Side-chain changes in a minibinder against an Ochrophyta ubiquitin-like domain

This site asks a binder to make use of a cluster of loop carboxylates, which are costly to strip of water, beside a small hydrophobic patch on the strands. The target is a ubiquitin-like domain-containing protein from Ochrophyta, possibly just one domain of it.

Target sequence: MSADEKAPDTGNEPITIRVRDQTGEETFFKIKKTTKMSKVFGTYANRKGVQLSSLRFLLDGERIEPDQTPKMLELDDQDQIDCMLEQSGGW

Starting binder, 69 residues: GEDDDDEVARAAGFDVRKASPAEVIRYVILNGNYEVLFGYMLYLRRQGVPRKARRALYRIAMPIIRANQ

Predicted structure:
Amino acid sequence: MSADEKAPDTGNEPITIRVRDQTGEETFFKIKKTTKMSKVFGTYANRKGVQLSSLRFLLDGERIEPDQTPKMLELDDQDQIDCMLEQSGGW
Amino acid sequence: GEDDDDEVARAAGFDVRKASPAEVIRYVILNGNYEVLFGYMLYLRRQGVPRKARRALYRIAMPIIRANQ
Repeated sequence: MSADEKAPDTGNEPITIRVRDQTGEETFFKIKKTTKMSKVFGTYANRKGVQLSSLRFLLDGERIEPDQTPKMLELDDQDQIDCMLEQSGGW
Repeated sequence: GEDDDDEVARAAGFDVRKASPAEVIRYVILNGNYEVLFGYMLYLRRQGVPRKARRALYRIAMPIIRANQ
């Protein structure tokens, strides 16, 4: 059946990423590698019922900027993004 | 700045730019500050360390630091 036919990957095959909050709760997103991360983070904040401005999102300890994409970030399928509060010093 | 970073490292007997990963983890656990780990991750990227290696370190370090908070 056609589901098993795969053309050479153009770099836009969807991946699943895991956004993990400070409690360890994970939320999964299936996105294209060209999707702006701001779309993911906006959806995430809305689902959690919090203001997006109160959150920061980290890949390997570095802040993700809104206009970055999974392709720019070199994300692999099942990569984990940490979601933390924007406050400093309190950790 | 960079002069402040050198001063802090020398005062603590520790330089994030010269530290091994294990020394960074130990320092962050003793001082309870995630931001030192985050700064170290940025330093490694700017030194050209591939993402795979940086991710491996982060995945080891972060759970340990969380467990000691």

Every structure and binding outcome here is a prediction from a modelled interface, not a measurement.

Initially, binder helix 3 sets Phe38 on the hydrophobic patch and Arg45 against target Glu62. Helix 4 presents Arg51, Arg54, Arg55, Tyr58, Arg59 and Arg66 to the target's acids.

1. The first mutant combines F38W and Y58K. Binder Phe38 rests on target Leu58, Gly61 and Met84, while Tyr58 covers target Asp60 and Gly61 and hydrogen-bonds to Asp82. With these changes, the binder is predicted to bind far less strongly than the start. No reliable pose emerges, and either change could be responsible.

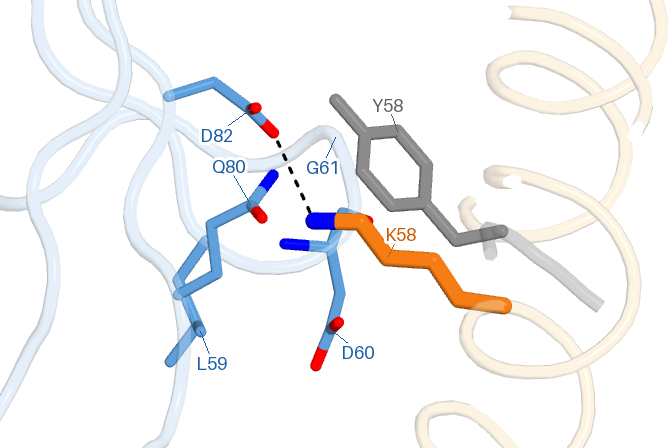
Y58K, with the old side chain gray, the new one orange, and target Leu59, Asp60, Gly61, Gln80 and Asp82 blue. Each close-up shows one of several predicted models, with close polar atoms joined by dashes; the description keeps to bonds found in a majority of the models.

2. M62V replaces a helix 4 methionine that grazes target Met84. The model suggests that this leaves affinity lower than before. Valine makes no lasting contact, and binder Arg66 loses its salt bridge to target Asp82, perhaps through a small shift of the helix.

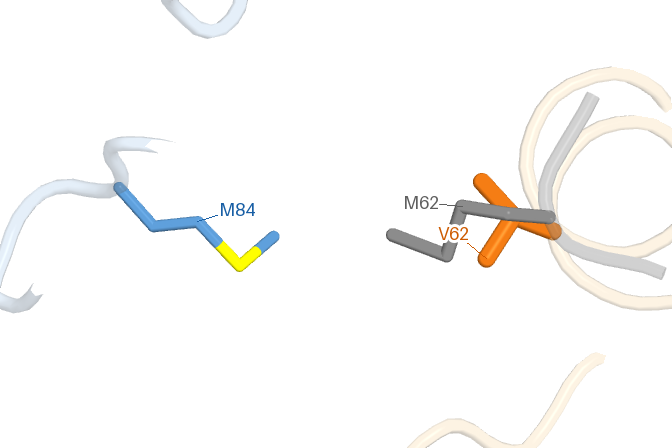
M62V beside target Met84.

3. E35F and L42F alter helix 3, where Glu35 has no steady partner and Leu42 brushes target Glu62. This mutant is predicted to bind about as well as the running best, and is not kept. Neither ring gains a contact.

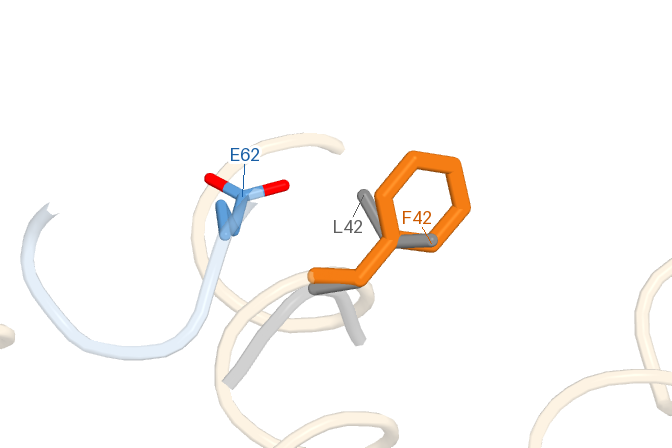
L42F beside target Glu62.

4. R45Y replaces the helix 3 arginine that lies against target Glu62 and pairs with its charge. So changed, the binder is expected to bind far less strongly. Its placement becomes uncertain, plausibly because a bulky neutral ring suits this carboxylate poorly.

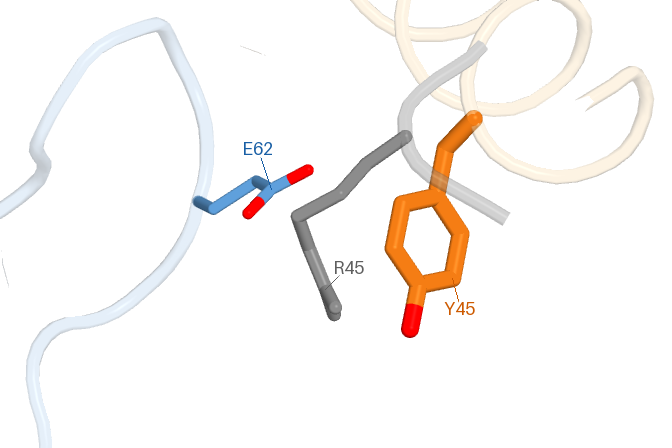
R45Y beside target Glu62.

5. F38L changes the ring seated on target Leu58, Gly61 and Met84. Modelled affinity is lower than before. No dependable pose is found; leucine is hydrophobic too, but may lack the flat face needed to lie over a glycine.

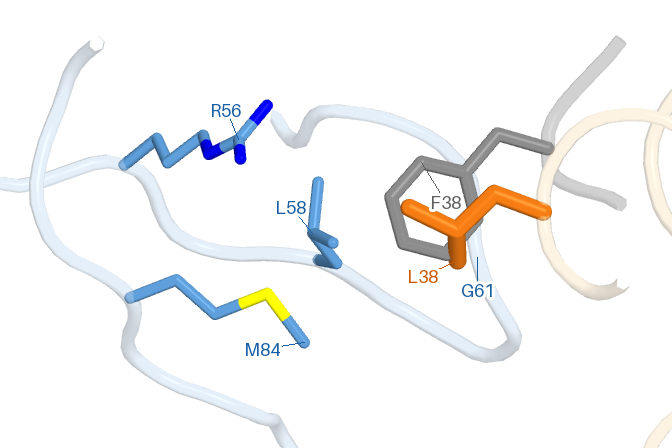
F38L with target Arg56, Leu58, Gly61 and Met84.

6. R55L and M62Q alter helix 4. Arg55 lies against target Asp60 and bridges to Asp76 and Asp79, while binder Met62 skims target Met84. The mutant is predicted to be a far worse binder than the running best. It cannot be placed reliably. Lost charge pairing is a likely cause, though the two changes are not separated.

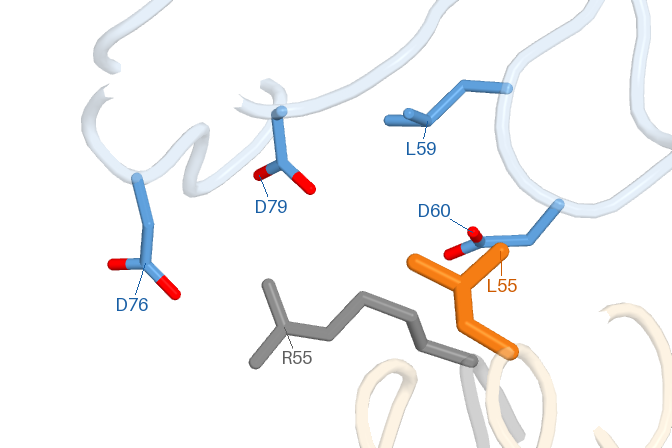
R55L laid onto the earlier design's pose, with target Leu59, Asp60, Asp76 and Asp79.

7. L42K replaces the helix 3 leucine at the edge of target Glu62. With this change, the binder is predicted to bind more strongly, and it becomes the running best. Lysine still only brushes Glu62, while binder Met41 loosens from target Asp60 and binder Arg66 loses its bridge to Asp82. The contacts do not explain the gain, though extra positive charge near an acidic surface may help.

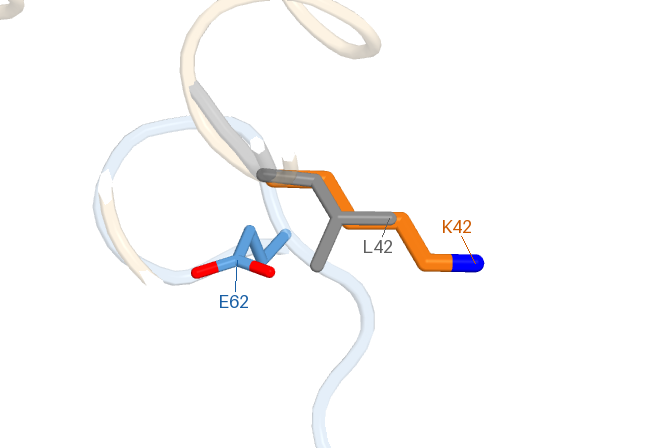
L42K beside target Glu62.

8. M41H and R45Y alter helix 3, where Met41 now skims target Asp60 and Glu62, and Arg45 pairs with Glu62. The model puts affinity far lower than before. No trustworthy pose results. R45Y was very costly alone, so the effect of His41 cannot be read.

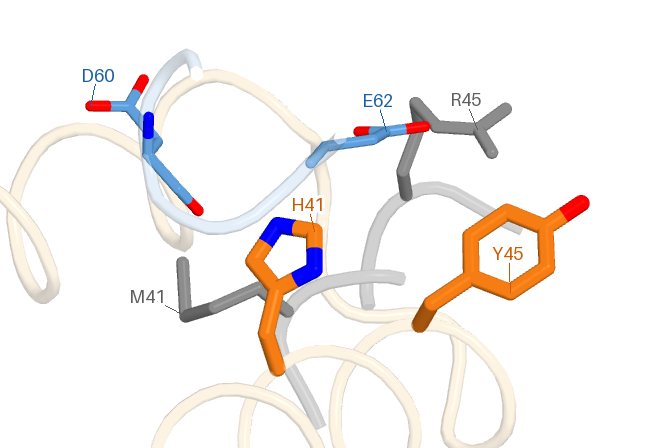
M41H and R45Y with target Asp60 and Glu62.

9. F38Y adds a hydroxyl to the ring on target Leu58, Gly61 and Met84. This mutant is computed to be a far worse binder than the running best. Tyrosine keeps only the Gly61 contact, suggesting that in this background the polar group draws the ring off the hydrophobic side chains.

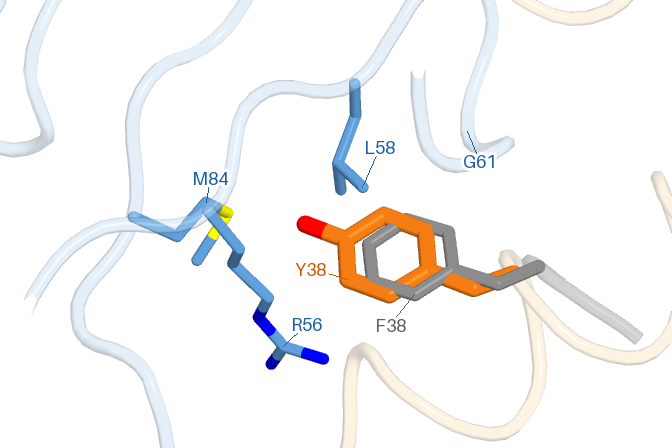
F38Y with target Arg56, Leu58, Gly61 and Met84.

10. R45H and R55K replace two arginines, the first paired with target Glu62, the second lying on Asp60 and paired with Asp76 and Asp79. With both changes, the binder is expected to bind more strongly, and both are carried forward. His45 rests against Glu62 and hydrogen-bonds to it, while Lys55 keeps the arginine's contacts. A compact hydrogen-bonding ring may suit Glu62, but this mutant alone cannot assign the credit.

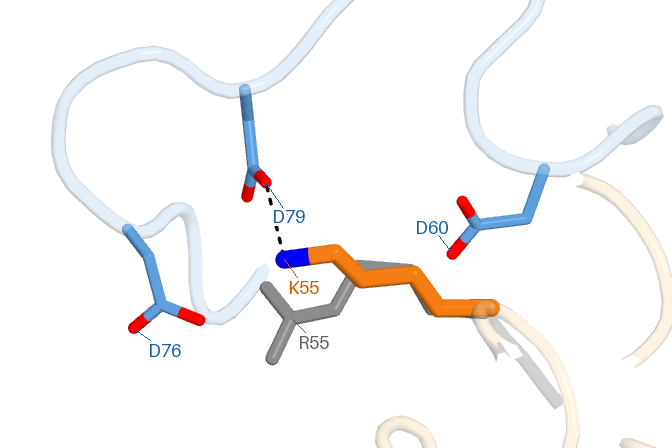
R55K with target Asp60, Asp76 and Asp79.

11. A12G in helix 1 and P63R in helix 4 replace residues with no stable target contact. The model suggests higher affinity than before, and both join the running best. Neither new residue engages the target, so contacts offer no explanation. Removing a proline might steady helix 4, or the added charge might help, but neither change is tested alone.

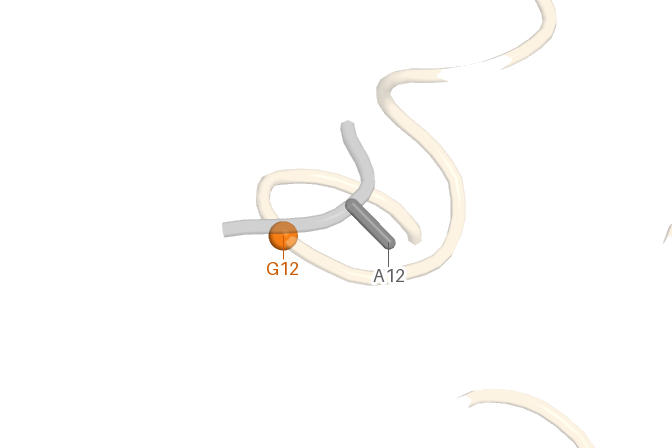
A12G, with no target residue near enough to draw.

12. R51Y and Y58L alter helix 4. Arg51 lies against target Leu59 and Glu74, bridges to Asp60, Asp76 and Asp79, and hydrogen-bonds to the Glu74 backbone. Binder Tyr58 covers target Asp60 and Gly61 and hydrogen-bonds to Asp82. The mutant is predicted to bind far worse than the running best. It has no settled pose, probably reflecting the loss of one or both sets of polar contacts.

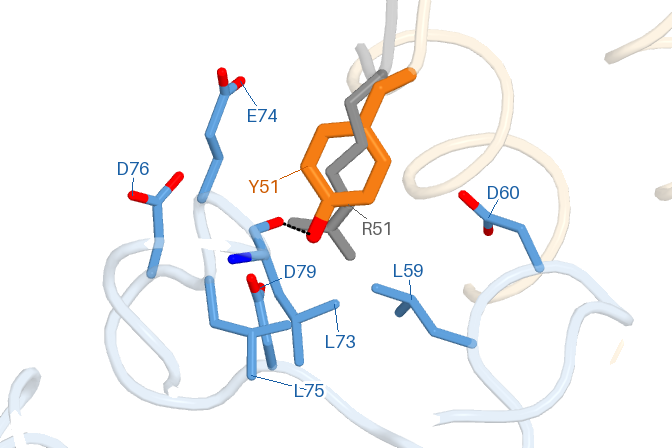
R51Y with target Leu59, Asp60, Leu73, Glu74, Leu75, Asp76 and Asp79.

13. K55G and M62E replace the lysine paired with target Asp76 and Asp79 and a methionine now without a steady partner. So changed, the binder is predicted to bind far less strongly. Gly55 only grazes target Asp60, and binder Arg51 loses its bridge to Asp76. The new glutamate pairs with target Arg20 but sits near the like charge of Asp82. That new bridge apparently cannot offset the lost pairing, the repulsion and a possibly looser helix.

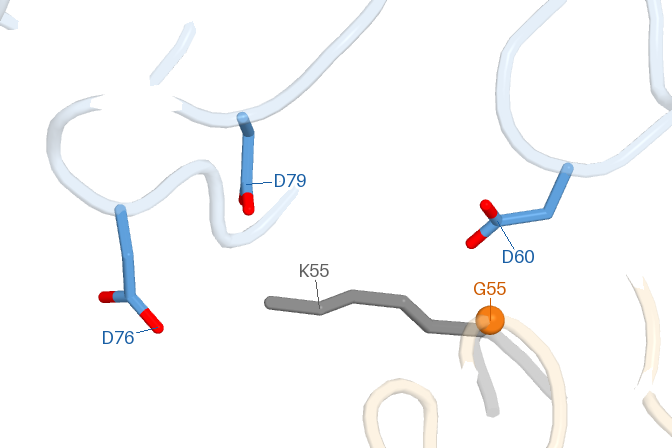
K55G with target Asp60, Asp76 and Asp79.

14. F38Y and H45R change the ring on target Leu58, Gly61 and Met84 and the histidine bonded to target Glu62. Computed affinity is lower than before. Tyr38 retains the phenylalanine's contacts this time, and Arg45 forms a salt bridge with Glu62. The contacts do not account for the decline, which could come from either change.

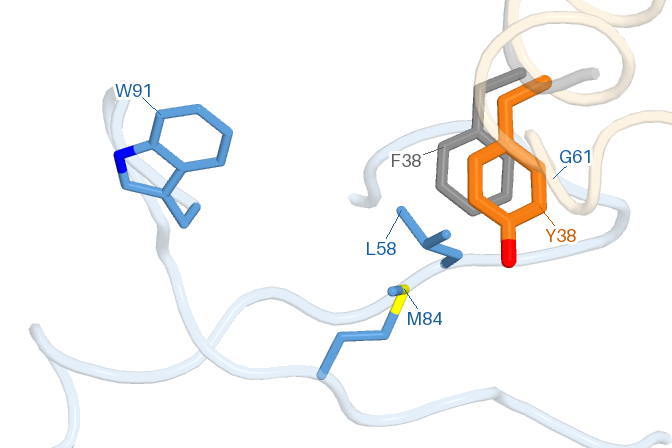
F38Y with target Leu58, Gly61, Met84 and Trp91.

15. R54Q neutralizes a helix 4 residue that forms a salt bridge with target Glu62. This mutant is predicted to be a far worse binder than the running best. The model finds no convincing pose, suggesting that Glu62 needs a charged partner here and that the shorter amide cannot substitute.

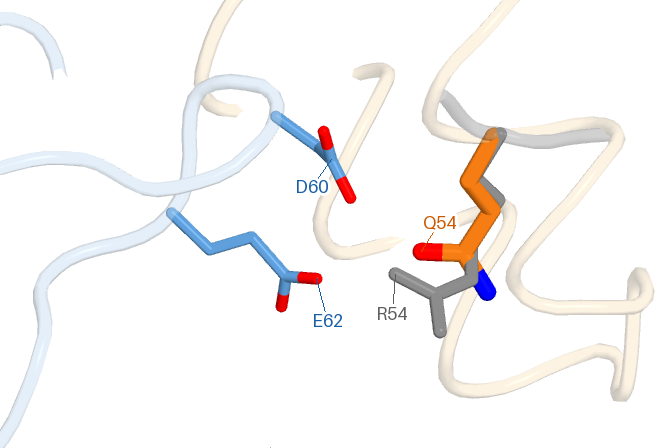
R54Q laid onto the earlier design's pose, with target Asp60 and Glu62.

16. R51M replaces the arginine that engages target Leu59, Asp60, Glu74, Asp76 and Asp79. With this change, the binder is expected to bind far less strongly. Its position is no longer well defined. Methionine is long and flexible but offers neither charge nor hydrogen-bond donors, which this acidic cluster probably requires.

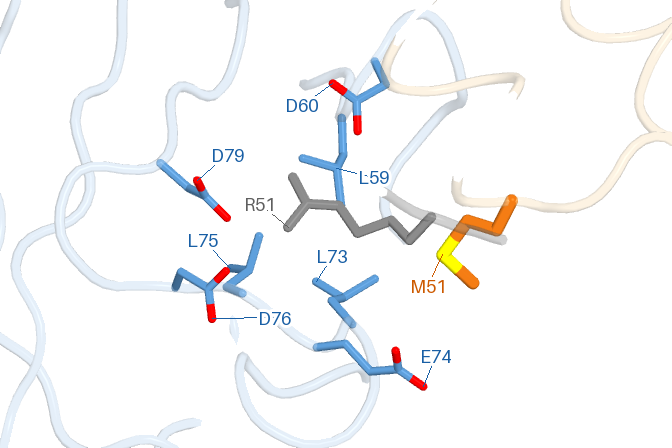
R51M with target Leu59, Asp60, Leu73, Glu74, Leu75, Asp76 and Asp79.

17. E2P changes a loop residue near the binder's N-terminus with no lasting target contact. The model leaves affinity about where it was, and the change is not kept. Proline likewise finds no partner.

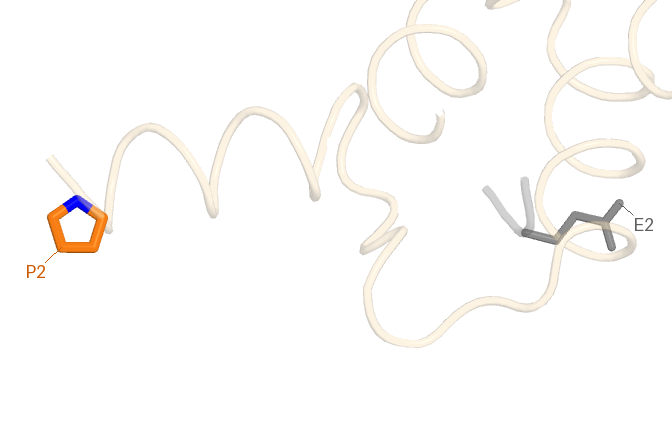
E2P, with the old binder laid onto the new pose and no target residue near enough to draw.

18. H45R alone replaces the histidine that rests on target Glu62 and hydrogen-bonds to it. The mutant is predicted to be a worse binder than the running best. Arginine keeps the packing and restores a salt bridge, yet histidine is preferred in this background. Perhaps, with binder Arg54 already pairing with Glu62, a compact donor fits better than a second long cation. This change could also explain the decline in mutant 14.

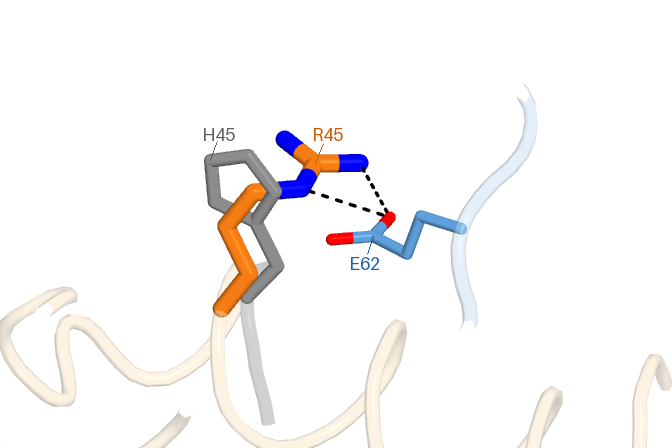
H45R beside target Glu62.

The best design overall is mutant 11, carrying A12G, L42K, R45H, R55K and P63R. It is predicted to bind far better than the start, with a confidently modelled interface.

Final sequence: GEDDDDEVARAGGFDVRKASPAEVIRYVILNGNYEVLFGYMKYLHRQGVPRKARKALYRIAMRIIRANQ

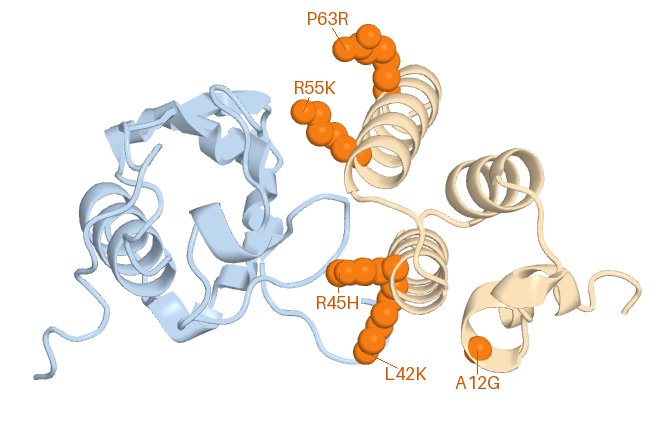
The final complex, with the target pale blue, the binder pale orange, and side chains that differ from the start as orange spheres.

The predictions favor a binder that meets the acidic loops with positive charge from helix 4: Arg51 among target Asp60, Asp76 and Asp79, Arg54 at target Glu62, and lysine or arginine at position 55. On helix 3 they favor phenylalanine at 38, over target Leu58, Gly61 and Met84, and histidine at 45, ahead of arginine. Binder Tyr58 adds packing and a hydrogen bond to target Asp82, though it is only ever changed alongside another residue. Lys42 and the Gly12 and Arg63 pair are also favored, without clear support from contacts. The predictions argue against neutral residues at binder positions 51, 54 and probably 55, against leucine or tyrosine at 38, and against tyrosine at 45 or valine at 62.